Fitting a minibinder to a KilAC domain protein

A largely helical surface that mixes hydrocarbon with charge poses a chemical problem: a binder must cover the nonpolar patches without depriving nearby polar groups of partners. The target here is a phage antirepressor KilAC domain-containing protein from Fusobacterium, and the binder is an 87-residue minibinder that meets it through its second and third helices. All structures and changes in binding described here are computed, not measured.

Target sequence: MKKQISTRVPQNFKEALRLALEQQEELENLKIDNKVKEQQILELQPKASYYDYVLQCKGIVTISIIVKDFGIKSGQELNKLLHNLGIHFNQDGAWLLYSKYADKGYTQTKTYPYFRTDETPDSRVQTYWTQKSRLFLYDFLKSKGYIPNIERKYNKEA

Starting binder: SKKVKIMKELEKYLEEKGKNLSDEELNKIRKILRKELNKVLKEAKKEKDSKEKSRLIEEAMAIIATLPVVSTILLDKREEEEEKENQ

Computed backbone of the complex, before any changes:
Amino acid sequence: MKKQISTRVPQNFKEALRLALEQQEELENLKIDNKVKEQQILELQPKASYYDYVLQCKGIVTISIIVKDFGIKSGQELNKLLHNLGIHFNQDGAWLLYSKYADKGYTQTKTYPYFRTDETPDSRVQTYWTQKSRLFLYDFLKSKGYIPNIERKYNKEA
Amino acid sequence: SKKVKIMKELEKYLEEKGKNLSDEELNKIRKILRKELNKVLKEAKKEKDSKEKSRLIEEAMAIIATLPVVSTILLDKREEEEEKENQ
């Protein structure tokens, strides 16, 4: 049922009172709704800005860059957190995504040759994160209570 | 409002056919939406009439919901182009 706001001249005192009360209630509801929506904008605006920032970044990054976006202590800590949350696992020194997240374009691996202390040849696999993965991790880590650094900036300005 | 309806139609179009737009077109849309968002937010902050403020806030919310859609399409297209170059 649609609400209607009337500006017509009331026919009697009872109608005038009812109209005034209805208008006052609608204005108060609008004020409350406006405050709720302004708070929602405070949460949405930094996400949009982070997406724009990520769009300007090119290439793949190590976990350490993502660590800086959230003020997490280290790449090792972030990798452990993502493992405990079921996103990836460590196999022979490489962090690999579980199948639920594989094939979504979130990571790439690169193989680097080196020589062991005994000079035998070996290789190391390093996991890199795509810019697309930063968008996924933004929402995921925020849902786990990690406040992105960019949100601190917008919250102060509100 | 008319602007909210236009923004919802744009969001639906982007979700369905946004990959068919060029990167130039998508970036132009993103810049236009950013400029309009800043304008609407500034107007909403100054507005004292609750009904007009509500309208401006709804317009801002519609714009700000659409911005990540554009950015995501641009990133998806870039990733697909990079994968083709590596194959």
């Amino acid at each position: 049922m649609k609400k209607q706001i009337s500006t017509r001249v009331p026919q009697n005192f009872k109608e005038a009172l009812r109209l005034a009360l209805e208008q006052q209630e609608e204005l108060e509801n609008l004020k409350i709704d406006n405050k709720v929506k302004e708070q929602q904008i405070l949460e949405l605006q930094p996400k949009a800005s982070y997406y724009d920032y990520v769009l300007q970044c090119k290439g793949i990054v190590t976990i350490s860059i993502i660590v800086k976006d959230f003020g997490i202590k280290s790449g090792q800590e972030l990798n452990k957190l993502l493992h405990n949350l079921g996103i990836h696992f460590n196999q022979d020194g490489a962090w690999l995504l579980y199948s639920k997240y594989a094939d979504k374009g979130y990571t790439q691996t690169k193989t680097y040759p080196y020589f062991r202390t005994d000079e035998t040849p070996d290789s190391r696999v390093q996991t890199y994160w795509t810019q697309k993965s930063r968008l996924f991790l933004y929402d995921f880590l925020k849902s786990k209570g990690y406040i992105p650094n960019i949100e601190r900036k917008y919250n102060k300005e509100a | 409002s008319k602007k909210v309806k236009i923004m919802k139609e744009l969001e639906k179009y982007l979700e369905e056919k946004g990959k068919n737009l060029s990167d130039e077109e998508l970036n132009k849309i993103r810049k236009i939406l950013r400029k309009e968002l800043n304008k609407v937010l500034k107007e909403a902050k100054k507005e004292k009439d609750s009904k007009e403020k509500s309208r401006l806030i709804e317009e801002a919310m519609a714009i700000i919901a659409t911005l990540p859609v554009v950015s995501t399409i641009l990133l998806d297209k870039r990733e697909e182009e990079e994968e083709k170059e590596n194959q």

1. The first candidate changes Arg78 to Ile in the binder's third helix, and predicted binding drops sharply. Arg78 hydrogen-bonds to the backbone of target Leu55 and Cys57 and lies against Lys58. Isoleucine has no side-chain donor to replace those bonds, a likely reason that no reliable complex emerges.

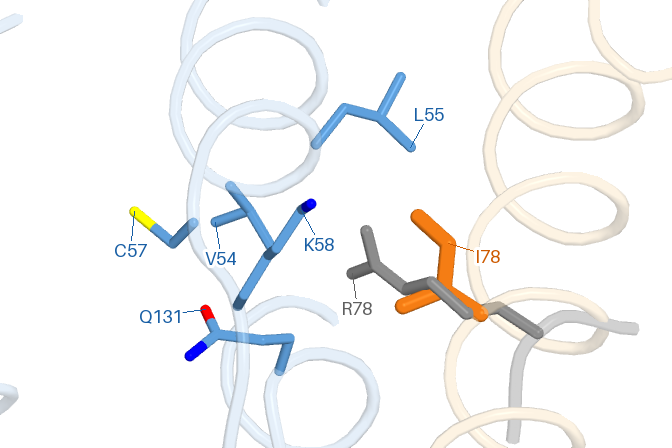
Arg78 to Ile near target Leu55, Cys57 and Lys58, with the old side chain gray, the new one orange and target residues blue. In every panel, a dashed line is a polar contact in that particular model; only those that persist from model to model count as bonds in the text.

2. The Arg78 to Phe variant shows poorer predicted binding. Again the binder cannot be placed with confidence. An aromatic ring offers a broad surface, but it too cannot donate hydrogen bonds to the target backbone, so arginine stays.

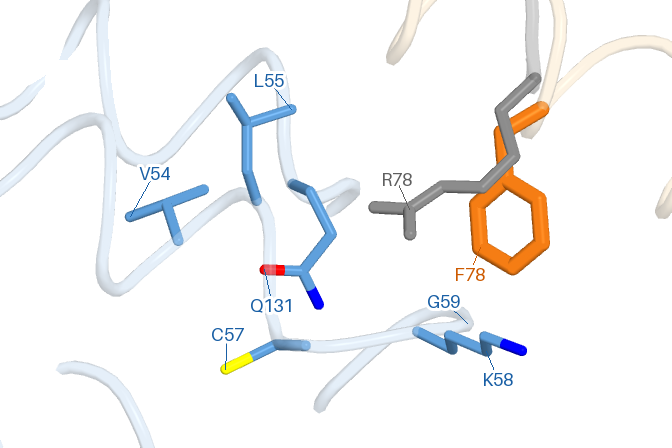
Arg78 to Phe beside target Leu55, Cys57, Lys58 and Gly59.

3. Changing Ile64 to Thr, in the third helix, improves predicted binding. Isoleucine touches target Leu44 and Gln45; threonine keeps Leu44 and trades Gln45 for Lys47. Binder Leu67 also reaches target Tyr51, while binder Ser50 leaves target Leu30. A smaller, partly polar side chain may let the helix settle more comfortably. The edit is carried forward.

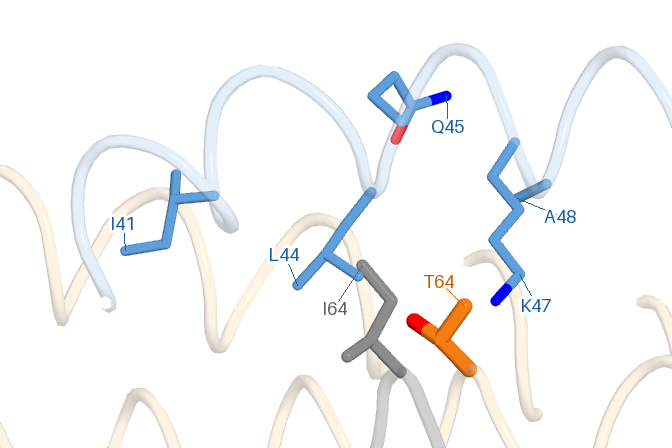
Ile64 to Thr with target Leu44, Gln45 and Lys47.

4. The Ile57 to Asp mutant should bind much less avidly than the best design so far. Ile57, in the third helix, rests against target Lys37 and Ile41. Aspartate might seem a partner for the lysine, but no dependable pose results. Replacing hydrocarbon with charge beside the target's isoleucine is probably too costly.

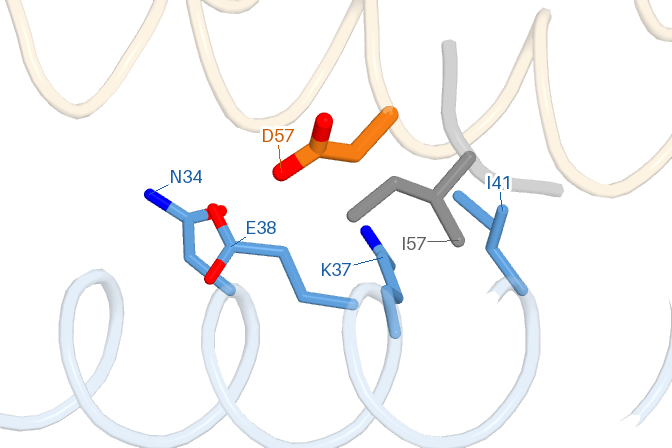
Ile57 to Asp near target Lys37, Glu38 and Ile41.

5. The Leu41 to Val variant, edited in the binder's second helix, is a keeper, predicted to bind better. Leucine contacts target Ile41, Leu44 and Gln45, whereas valine gives up Ile41. Binder Arg34 meanwhile gains a hydrogen bond to the backbone of target Ala48. The shorter side chain may allow a closer fit farther along the helix.

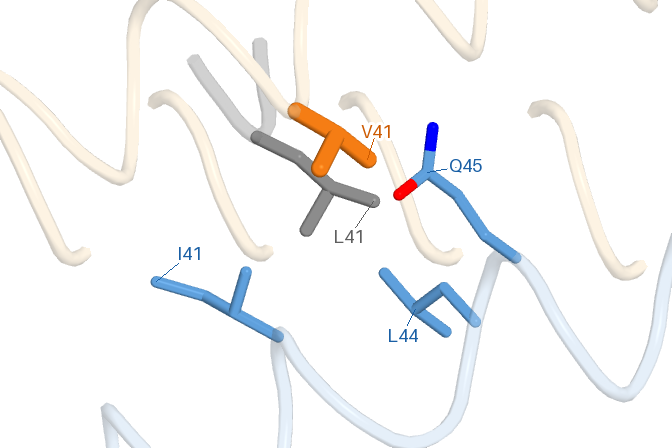
Leu41 to Val facing target Ile41, Leu44 and Gln45.

6. Arg34 to His with Ser50 to Tyr: essentially no change in predicted binding. Arg34, in the second helix, touches target Ala48, hydrogen-bonds to its backbone and to Ser49, and forms a salt bridge with Asp52. Histidine still touches Ala48 and hydrogen-bonds to Asp52. In the third helix, Tyr50 exchanges serine's hydrogen bonds to target Lys37 for contact with Leu30 and Asn34. One edit could be offsetting the other, and neither is kept.

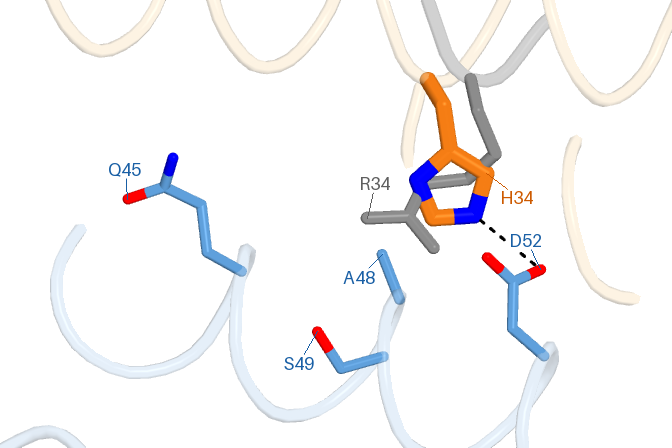
Arg34 to His with target Ala48, Ser49 and Asp52.

7. Given Arg34 to Lys alone, predicted binding falls steeply. Lysine preserves the salt bridge with target Asp52 but loses Ala48 and Ser49, and contacts elsewhere lapse, including binder Ala44 with target Ile41. Positive charge is apparently not enough. The flat, hydrogen-bonding ends of arginine and histidine may suit this spot better than a simple amine.

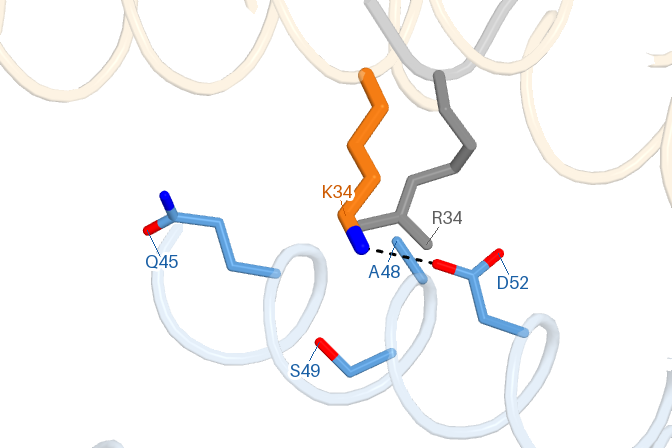
Arg34 to Lys with target Ala48, Ser49 and Asp52.

8. The Leu75 to Phe variant shows far poorer predicted binding. Leu75, in the third helix, sits among target Leu55, Gln131, Lys132 and Leu135. Phenylalanine keeps these and adds Val54, yet binder Arg34 loses its hydrogen bond to the target's Ala48 backbone, and binder Ser50 loses one to target Lys37. The ring may be too bulky, disturbing the fit at a distance.

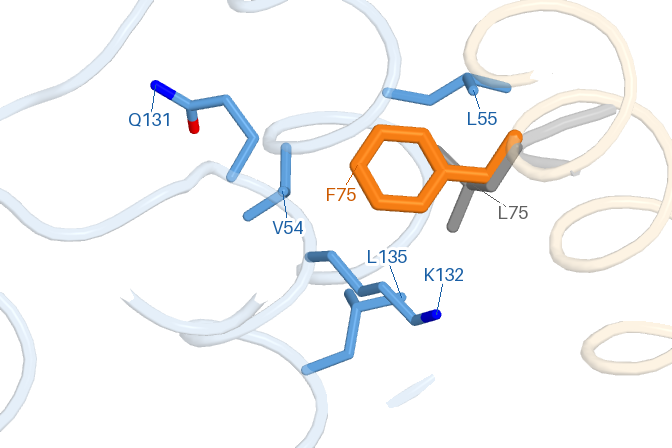
Leu75 to Phe among target Val54, Leu55, Gln131, Lys132 and Leu135, with the old binder superposed on the new pose.

9. Changing Arg34 to Tyr greatly reduces predicted binding. Arginine's network with target Ala48, Ser49 and Asp52 gives way to a complex too uncertain to interpret. Tyrosine is flat and can hydrogen-bond, but its large, rigid ring may not fit where the smaller histidine does.

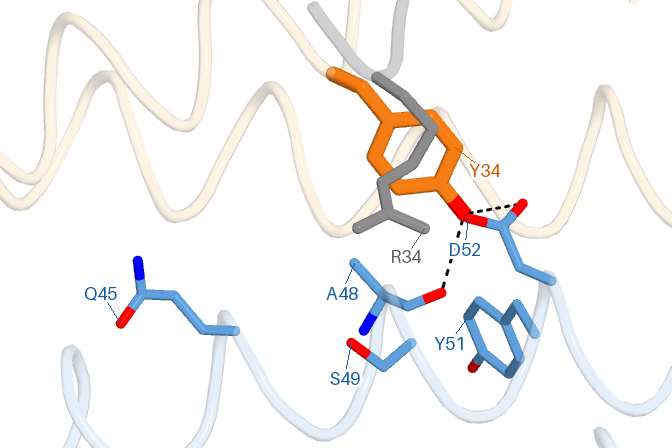
Arg34 to Tyr near target Ala48, Ser49, Tyr51 and Asp52.

10. The mutant combining Thr64 to Leu and Thr72 to Ser, both in the third helix, should bind less avidly than the best design so far. Leu64 meets target Ile41, Leu44 and Gln45 but leaves Lys47. Ser72 gives up target Lys132 and only grazes Leu135. The binder shifts, and its Asn38 loses a hydrogen bond to target Gln45. The result fits a preference for a small residue at position 64, although either edit could be responsible.

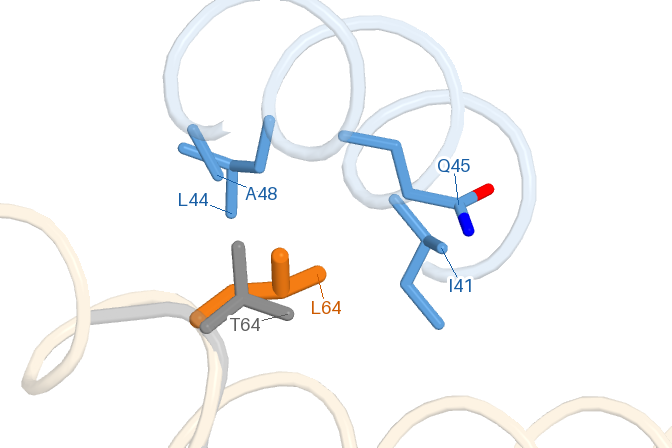
Thr64 to Leu near target Ile41, Leu44 and Gln45, with the old binder superposed on the new pose.

11. The Ala60 to Leu variant is dropped, with much worse predicted binding. Alanine, in the third helix, only brushes target Leu44, while leucine presses against it. Binder Ser50 and Lys53 gain contacts, but binder Val41 loses target Leu44, Thr64 loses target Lys47, and Asn38 loses target Gln45. The added bulk seems to crowd its neighbours off the surface.

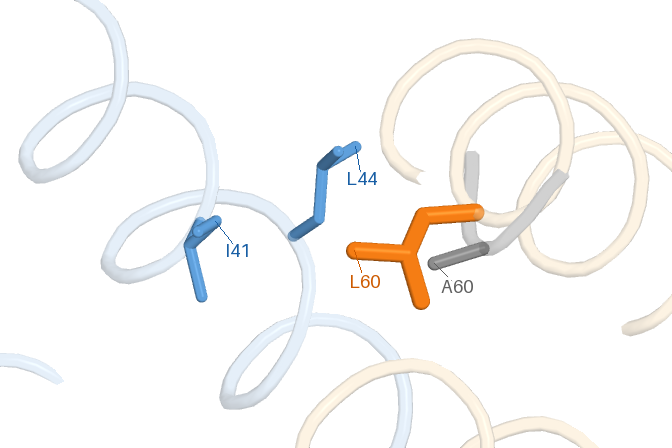
Ala60 to Leu beside target Ile41 and Leu44.

12. Arg78 to Gln: a worse binder, by prediction. Glutamine retains a hydrogen bond to the backbone of target Cys57 but loses Leu55 and Lys58. Taken with isoleucine and phenylalanine, this suggests that the position needs arginine's reach and multiple donors, which an amide only partly supplies.

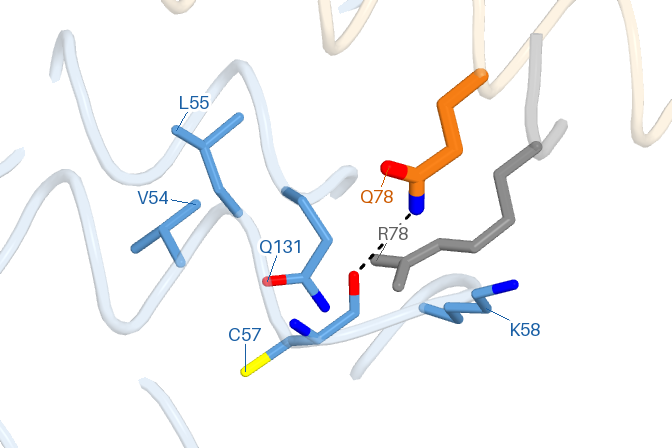
Arg78 to Gln with target Leu55, Cys57 and Lys58.

13. Given Ser54 to Thr and Pro68 to Tyr, both in the third helix, predicted binding rises. Thr54 preserves serine's hydrogen bond to target Lys37. Pro68 touches target Tyr51, whereas Tyr68 spans Tyr51 and Leu135. Binder Leu67 loses target Ala48 and Tyr51, and binder Arg34 loses its bond to the Ala48 backbone. Wider nonpolar coverage and removal of a helical proline are plausible benefits, but the edits' shares cannot be separated. Both are carried forward.

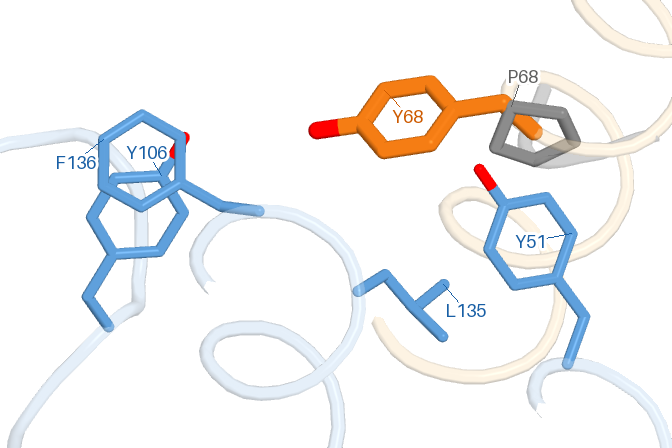
Pro68 to Tyr among target Tyr51, Tyr106, Leu135 and Phe136.

14. The variant with Asn20 to Lys and Thr72 to Val shows essentially unchanged predicted binding. Position 20, in the first helix, makes no lasting target contact as either residue. Val72 merely skims target Lys132 and Leu135, where threonine rests against Lys132. The threonine hydroxyl seems to matter little, but neither edit is kept.

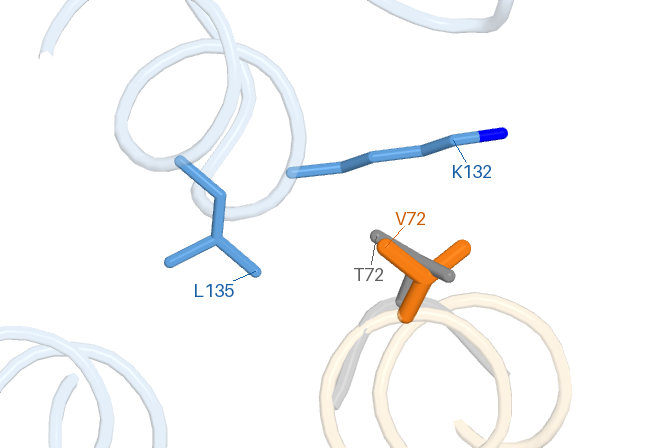
Thr72 to Val near target Lys132 and Leu135.

15. Changing Tyr68 to Ile reduces predicted binding. Isoleucine keeps target Tyr51 and picks up Lys47, but no longer reaches Leu135; binder Ser71 also loses target Leu55. This single edit suggests that tyrosine contributes more than the absence of proline, probably by bridging Tyr51 and Leu135.

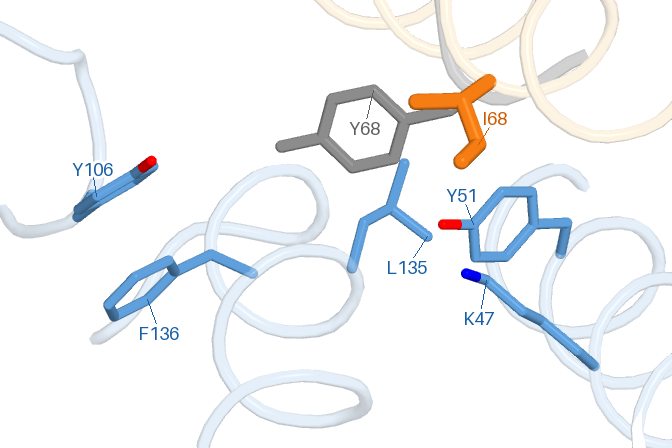
Tyr68 to Ile among target Lys47, Tyr51 and Leu135.

The best design overall is candidate 13, carrying Leu41 to Val, Ser54 to Thr, Ile64 to Thr and Pro68 to Tyr. It has a confidently modelled interface and is predicted to bind far better than the starting design.

Final binder: SKKVKIMKELEKYLEEKGKNLSDEELNKIRKILRKELNKVVKEAKKEKDSKEKTRLIEEAMAITATLYVVSTILLDKREEEEEKENQ

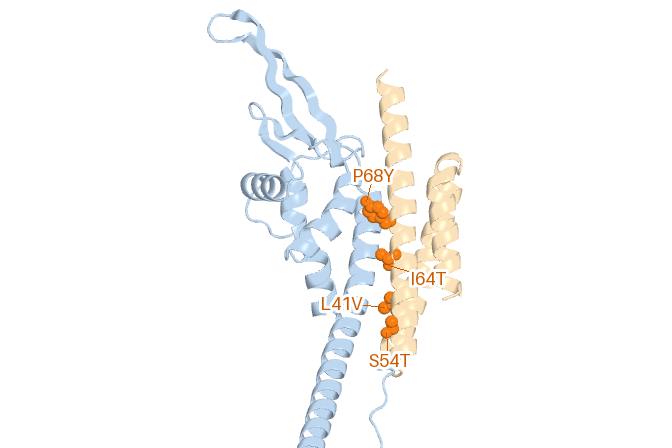
The whole final complex, with the target pale blue, the binder pale orange and side chains that differ from the start as orange spheres.

For this target, the predictions favor arginine at two binder positions: 34, facing target Ala48, Ser49 and Asp52, and 78, donating hydrogen bonds to the backbone of target Leu55 and Cys57. Between them in sequence, they favor nonpolar Ile57 against target Lys37 and Ile41, aromatic Tyr68 across target Tyr51 and Leu135, and Leu75 among target Leu55, Gln131, Lys132 and Leu135. Around target Leu44 and Gln45, they favor compact binder residues: Val41, Ala60 and Thr64.

They argue against negative charge at binder position 57, extra bulk at 60 or 75, lysine or tyrosine at 34, and nonpolar or shorter replacements at 78. A side chain that gains contacts locally can still lower predicted binding, so each edit is best judged across the whole interface.